Q: The target is an ArsR family transcriptional regulator from Ferrovibrio: MSSFDQTIAEHRRLAILRVLTKAPGHSANCSLLTDATNHLGVAGTRDQVRGDMRWLSDQGLVTLEELRHLLVARITQAGVDVAGGLSRRDGVKKPSPADSL

The starting minibinder is: DEEEEEEKIKEINEEIGDLFEEAIELIEVLQEKLEELKESKDDEEKRKSVVRQLEIVVNNLKFVKKLLKEKIIKLIEEIEILEGIINQ

Here is the predicted structure of the unmutated complex.
């Protein structure tokens, strides 16, 4: 993965975490996350978002469950802390005041 | 301009259609889980798992509802902008 691709992925991972913190039940499937993050202006295909969901799960920032063909992420407390800037994780963009929405 | 605004409206309309398809898919999953719940009457661990899965489906439906509301509001706003452009 190129350095520029890694930077885009870091932005998308932060966007995913932020969407999940505001989602009902703090959970959403991959299709919904793709729609929501693209509306925030952070481009990503469904496959890219799925990869980020798995990466975030490997880091303990979300948990995953598969229902039929839906891949669902639920944010953990660690994920909430990273999304809010209370802790840092290499591979996730550092949130700024502009990112609070 | 008028063409730019018309394209925004078209894009929002397509996104709304996609969300309705997502809702239908979630309802199908809901129906499967309700049947599993009925079939797991004497299996306490299976029932707990299915109830958790039902909660996930319901929360995703709430998310679809939230997004639909936001996009319908945005669609109305863009139509009002287009009307203003045409009437100037």
């Amino acid at each position: 993965m190129s350095s520029f691709d890694q930077t885009i992925a870091e932005h998308r991972r932060l966007a995913i975490l932020r969407v999940l913190t505001k989602a009902p039940g703090h959970s959403a499937n991959c299709s919904l996350l793709t729609d929501a993050t693209n509306h925030l202006g952070v481009a990503g295909t469904r496959d890219q978002v799925r990869g980020d969901m798995r990466w975030l799960s490997d880091q303990g920032l979300v948990t995953l469950e598969e229902l039929r063909h839906l891949l669902v992420a639920r944010i953990t407390q660690a994920g909430v802390d990273v999304a809010g800037g209370l802790s840092r994780r290499d591979g996730v963009k550092k949130p700024s005041p502009a990112d609070s929405l | 301009d008028e063409e730019e605004e018309e394209e925004k409206i078209k894009e929002i309309n397509e996104e709304i259609g996609d969300l309705f398809e997502e809702a239908i898919e979630l309802i199908e999953v809901l129906q499967e889980k309700l049947e599993e719940l009925k079939e797991s009457k004497d299996d306490e661990e299976k029932r707990k798992s299915v109830v958790r899965q039902l909660e996930i489906v319901v929360n995703n439906l709430k998310f679809v509802k939230k997004l639909l509301k936001e996009k319908i509001i945005k669609l109305i706003e863009e139509i009002e902008i287009l009307e203003g452009i045409i009437n100037q």

A: No binder here has been made or tested, so all structures and outcomes are predictions.

Q: In the binder, L26 on helix 1 grazes target N29 and L70, and K71 on helix 2 hydrogen-bonds to target H39. Is predicted binding better with L26→F and K71→L?

A: No, about the same, so the starting design remains the baseline. F26 rests against target N29 and L70, while L71 loses the hydrogen bond. A gain and a loss may cancel.

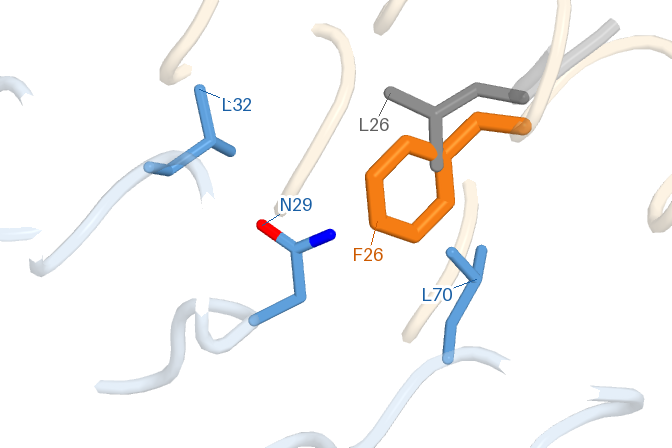
L26→F is shown with the old side chain gray, the new one orange, and target N29, L32 and L70 blue. These views use one predicted model apiece and draw its polar contacts as dashes; the text follows the consensus of the predictions, so the two can differ.

Q: Binder K33 on helix 1 brushes target L67, and K66 on helix 2 brushes target K22. Is K33→L with K66→E beneficial, detrimental or neutral?

A: Beneficial in the prediction, and both mutations enter the baseline. E66 packs against target P24, and binder E36 gains a salt bridge to target R68, though L33 makes little contact. Removing lysines near the target's positive K22 and R68 may help.

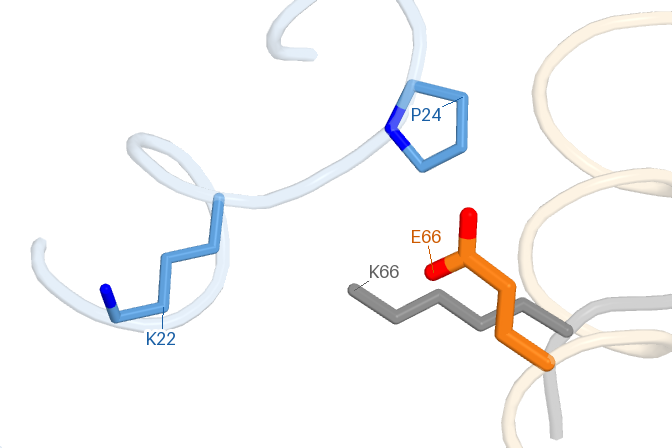
K66→E is shown with target K22 and P24.

Q: On helix 2, Q53 contacts target L67, while N60 contacts target A28 and L32 and hydrogen-bonds to target N29. Does the Q53→Y, N60→T mutant bind less or more avidly?

A: Far less avidly, by prediction, so the baseline stands. No reliable bound arrangement emerges, leaving no contacts to explain the loss.

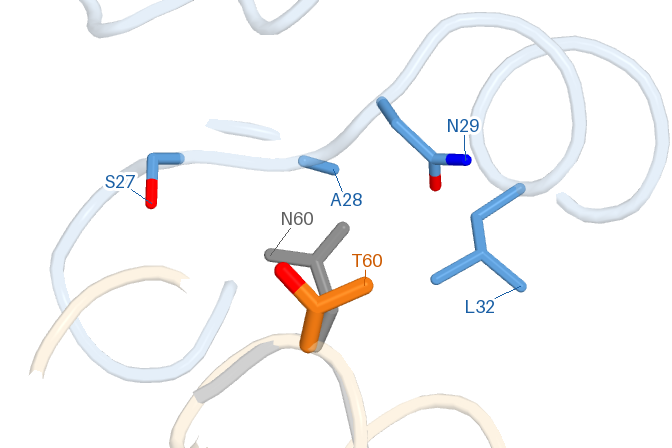
N60→T appears beside target S27, A28, N29 and L32.

Q: E7 on helix 1 has no steady contact, while F63 on helix 2 covers target V19, A23, P24, A28 and L32. If I introduce E7→R and F63→L, does binding go down?

A: No, predicted binding holds steady, and neither is kept. L63 retains only target L32, while binder L67 picks up target A36. This nonpolar patch apparently accepts a smaller hydrophobic residue.

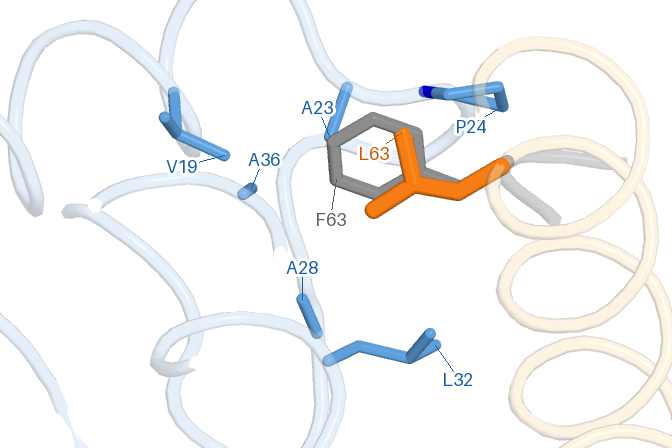
F63→L is shown among target V19, A23, P24, A28, L32 and A36.

Q: On helix 1, E25 hydrogen-bonds to target H69, and E32 forms a salt bridge with target R68. What do E25→H and E32→R do?

A: They severely impair modelled binding and are discarded. The binder's placement becomes uncertain, but removing two acids facing this arginine-bearing target loop is a plausible cause.

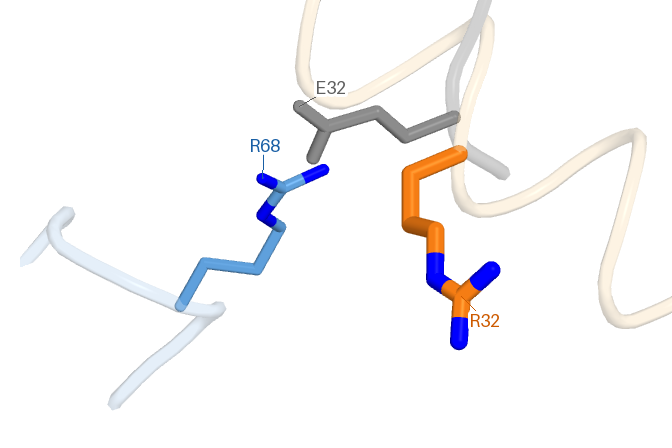
E32→R is shown with target R68.

Q: Binder E32 pairs with target R68, and binder L67 on helix 2 grazes target L32. Does binding survive E32→R and L67→A intact?

A: No, it is predicted to weaken, so neither stays. R32 lies against target R68, and A67 has no steady contact. Turning attraction into repulsion probably hurts, though the lost leucine may contribute.

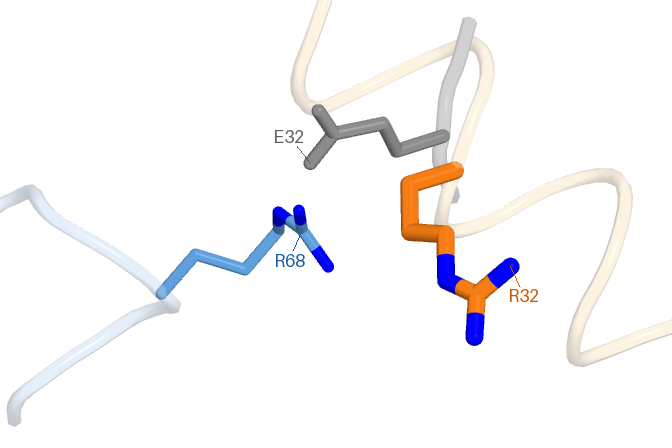
E32→R appears beside target R68.

Q: Binder L26 lightly touches target N29 and L70, and E32 has its bridge to target R68. Is binding better with L26→N and E32→N?

A: No, it is computed to be far worse, and the baseline holds. There is no dependable model of the complex, but asparagine offers neither glutamate's charge nor leucine's nonpolar surface, and either could matter.

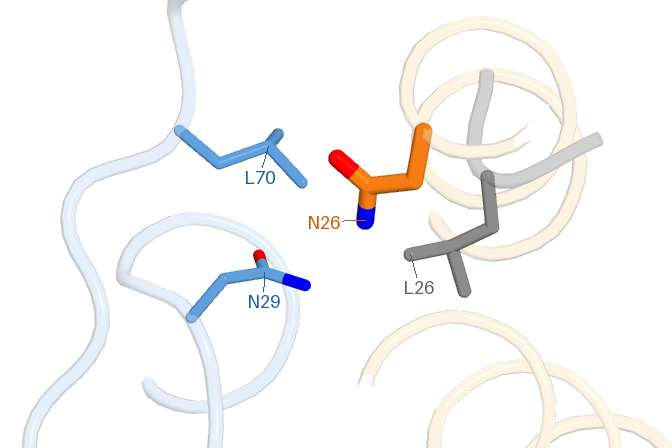
L26→N is laid onto the earlier design's pose, with target N29 and L70.

Q: Binder N60 hydrogen-bonds to target N29 and contacts target A28 and L32, while E66 rests on target P24. Which label fits N60→L with E66→I: beneficial, detrimental or neutral?

A: Beneficial, as modelled, and this mutant becomes the baseline. L60 lies against target A28 and N29, and I66 keeps target P24. The hydrogen bonds appear dispensable, perhaps because nonpolar side chains suit alanine and proline and cost less to remove from water. Neither mutation can be credited alone.

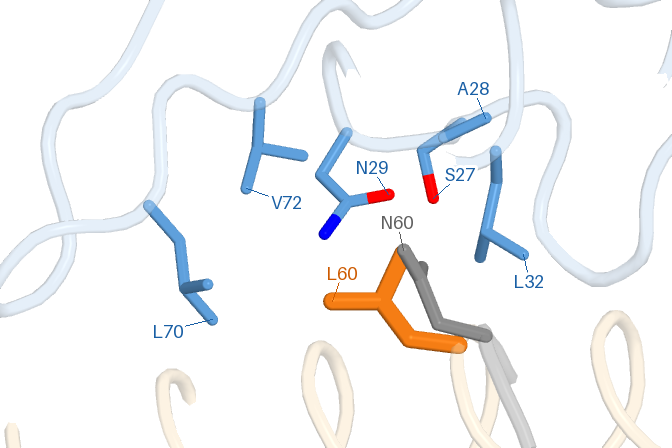
N60→L is shown among target S27, A28, N29, L32, L70 and V72.

Q: On helix 1, I12 has no steady contact, and E22 hydrogen-bonds to target N29 and S31. Does the I12→Q, E22→D mutant bind less or more avidly?

A: More avidly in the prediction, so both are carried forward. Q12 still lacks a steady partner. D22 keeps the bond to target S31 and touches target L32, though it nears the negative target D35. Binder E15 now contacts target H39, and binder D18 hydrogen-bonds to it. The shorter acid may let this stretch settle closer.

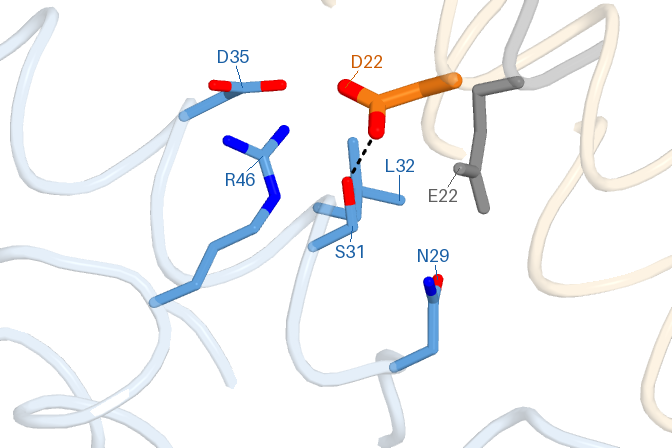
E22→D appears with target N29, S31, L32, D35 and R46.

Q: Binder D18 bonds to target H39 near target D35, while E25 bonds to target H69 and touches target L70. With D18→N and E25→Y, does binding go down?

A: Yes, predicted binding drops sharply, and both are rejected. N18 only grazes target D35, and Y25 keeps only target L70. Losing both hydrogen bonds to histidines may be responsible.

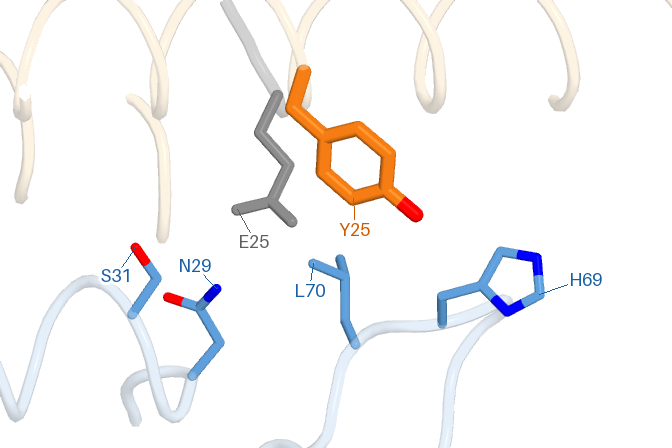
E25→Y is shown with target N29, S31, H69 and L70.

Q: Binder E25 contacts target H69 and L70, and V29, a turn along helix 1, touches target L70. What do E25→D and V29→I do?

A: They impair predicted binding and are dropped. D25 still bonds to target H69 but loses target L70, while I29 spreads across target R68, H69 and L70. The acid may be too short, or isoleucine may shift the helix, since several contacts with target H39 vanish.

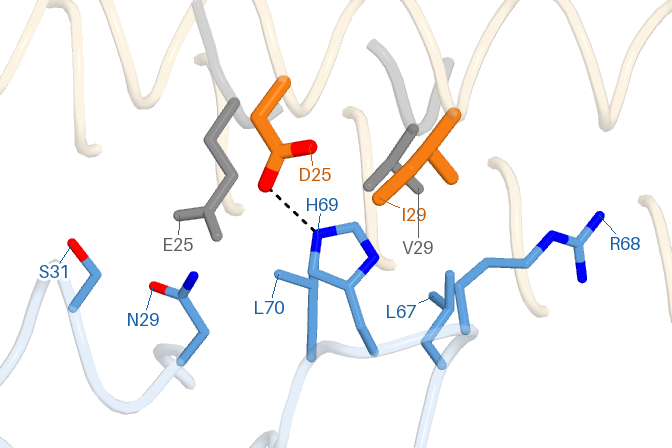
V29→I and E25→D appear with target N29, S31, L67, R68, H69 and L70.

Q: Binder D18 and E25 hydrogen-bond to target H39 and H69, respectively. Does binding survive D18→E and E25→D intact?

A: No, it weakens in the model, so the baseline stays. E18 loses its bond but remains near target D35, and D25 again misses target L70. The charges are unchanged, which suggests that side-chain length matters.

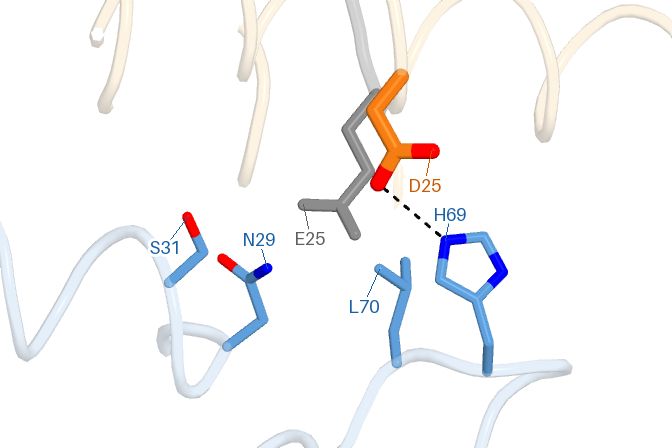
E25→D is shown with target N29, S31, H69 and L70.

Q: Binder D22 bonds to target S31 near target L32 and D35, and K71 leans on target H39. Is binding better with D22→N and K71→L?

A: No, it is predicted to be worse, and neither is kept. N22 bonds to target D35 instead of S31. L71 still touches target H39, but binder D18 loses its bond there. Switching partners may cost more than relieving the repulsion gains.

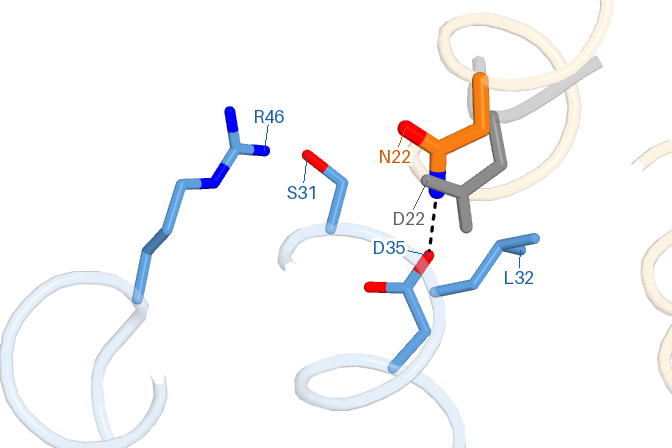
D22→N appears with target S31, L32, D35 and R46.

Q: On helix 2, N59 touches target P24, and F63 covers the nonpolar patch. Is N59→E with F63→V beneficial, detrimental or neutral?

A: Neutral by prediction, leaving the baseline unchanged. E59 hydrogen-bonds to the backbone of target G25, while V63 keeps target A23 and L32. The new bond may offset lost packing, or the ring may add little.

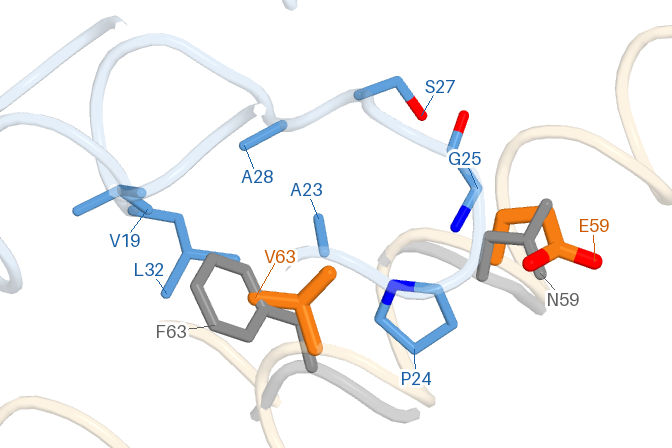
F63→V and N59→E are shown with target V19, A23, P24, G25, A28 and L32.

Q: Binder D18 bonds to target H39, and F63 occupies that same patch. Does the D18→N, F63→L mutant bind less or more avidly?

A: About equally avidly, as computed, so it is not adopted. N18 loses the bond, binder E70 gains one to target H39, and L63 contacts target A23, P24 and L32. Tolerance of D18→N here points toward E25→Y as the likelier cause of their earlier joint loss.

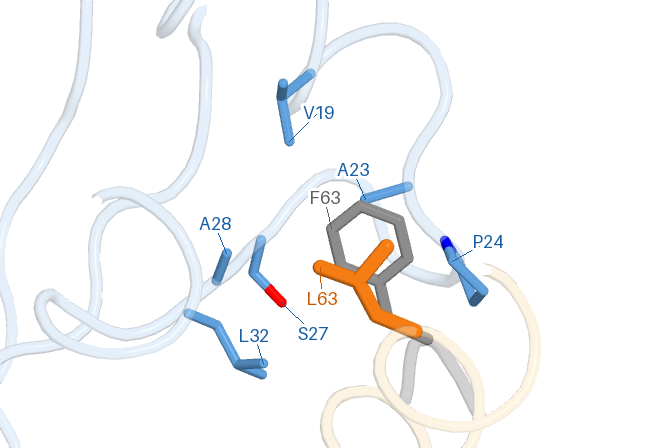
F63→L appears among target V19, A23, P24, A28 and L32.

Q: Binder D22 bonds to target S31, and V29 rests on target L70. If I introduce D22→N and V29→E, does binding go down?

A: Yes, modelled binding falls steeply, and the baseline stands. N22 again switches to target D35, and E29 leaves target L70 for a salt bridge with target R68. Another acid for that arginine apparently cannot replace the lost contacts.

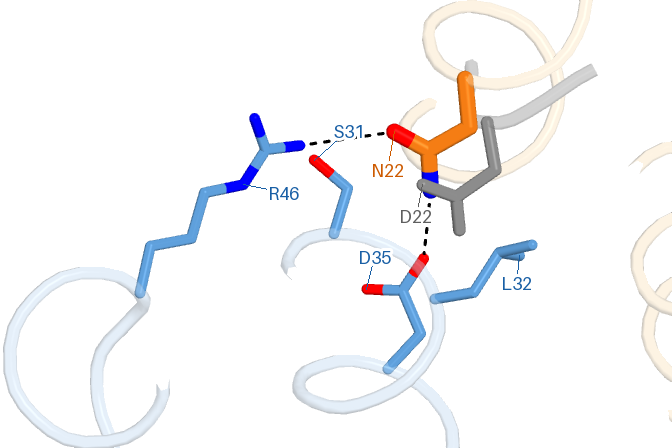
D22→N is shown beside target S31, L32, D35 and R46.

Q: Binder V29 and I66 sit against target L70 and P24, respectively. What do V29→Y and I66→G do?

A: They greatly impair predicted binding and are discarded. Y29 contacts target R68 and L70, binder E25 loses target H69, and G66 has no steady contact. The bulky ring may displace the target loop, while glycine removes packing and may destabilize helix 2.

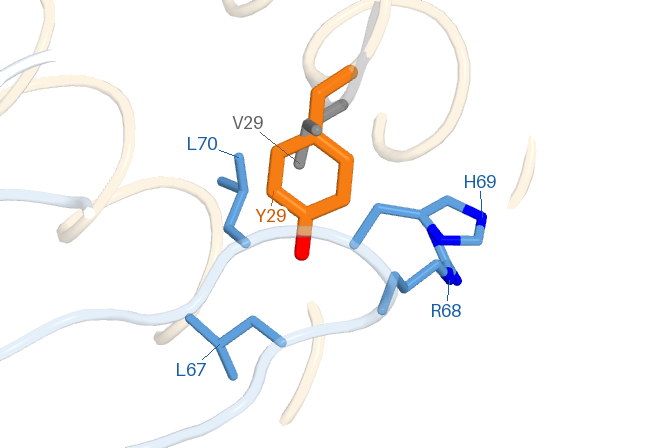
V29→Y appears with target L67, R68, H69 and L70.

Q: L19 on helix 1 touches target H39, and binder F63 spans the nonpolar patch. Does binding survive L19→T and F63→L intact?

A: Yes, essentially intact in the prediction, though the baseline is retained. T19 hydrogen-bonds to target D35, and L63 contacts target A23, P24 and L32. The new bond may balance contacts lost at target H39.

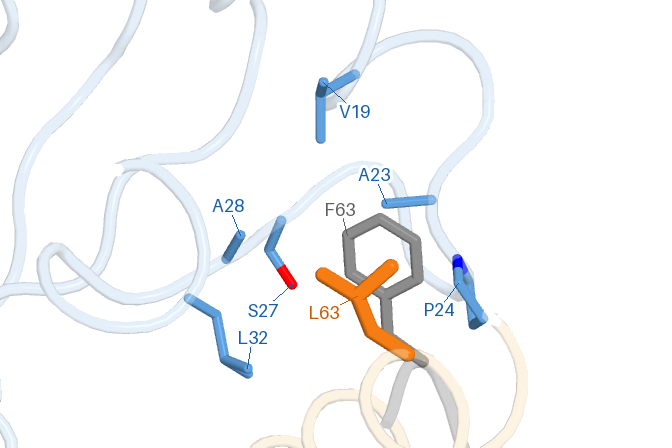
F63→L is shown with target V19, A23, P24, A28 and L32.

Q: Which design comes out best overall?

A: The one carrying I12→Q, E22→D, K33→L, N60→L and K66→I, which is predicted to bind far better than the start, with a confidently modelled interface. Its sequence is: DEEEEEEKIKEQNEEIGDLFEDAIELIEVLQELLEELKESKDDEEKRKSVVRQLEIVVNLLKFVKILLKEKIIKLIEEIEILEGIINQ

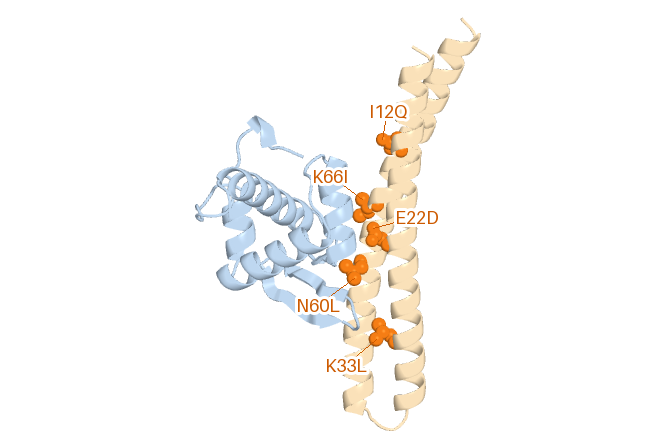
The final complex has the target pale blue and the binder pale orange, with side chains that differ from the start as orange spheres.

Q: What does this target want from a binder?

A: On binder helix 1, the predictions favor well-placed acids: short D22 for target S31, longer E25 for target H69 and L70, and E32 and E36 for target R68. Between them, compact, nonpolar V29 suits target L70.

On helix 2, they favor hydrophobic packing, with L60 against target A28 and N29 and I66 against target P24. Binder position 63 accepts phenylalanine or leucine, and valine at least alongside E59. Binder R52 pairs with target E65, and I56 contacts target L67 and V72, though neither is varied. Contacts around target H39 seem more flexible.

Because the mutations come in pairs, individual preferences are inferences. The predictions argue against removing or reversing the binder's charge at 32, replacing E25, neutralizing D22, putting bulk or charge at 29, using glycine at 66, or combining Y53 with T60.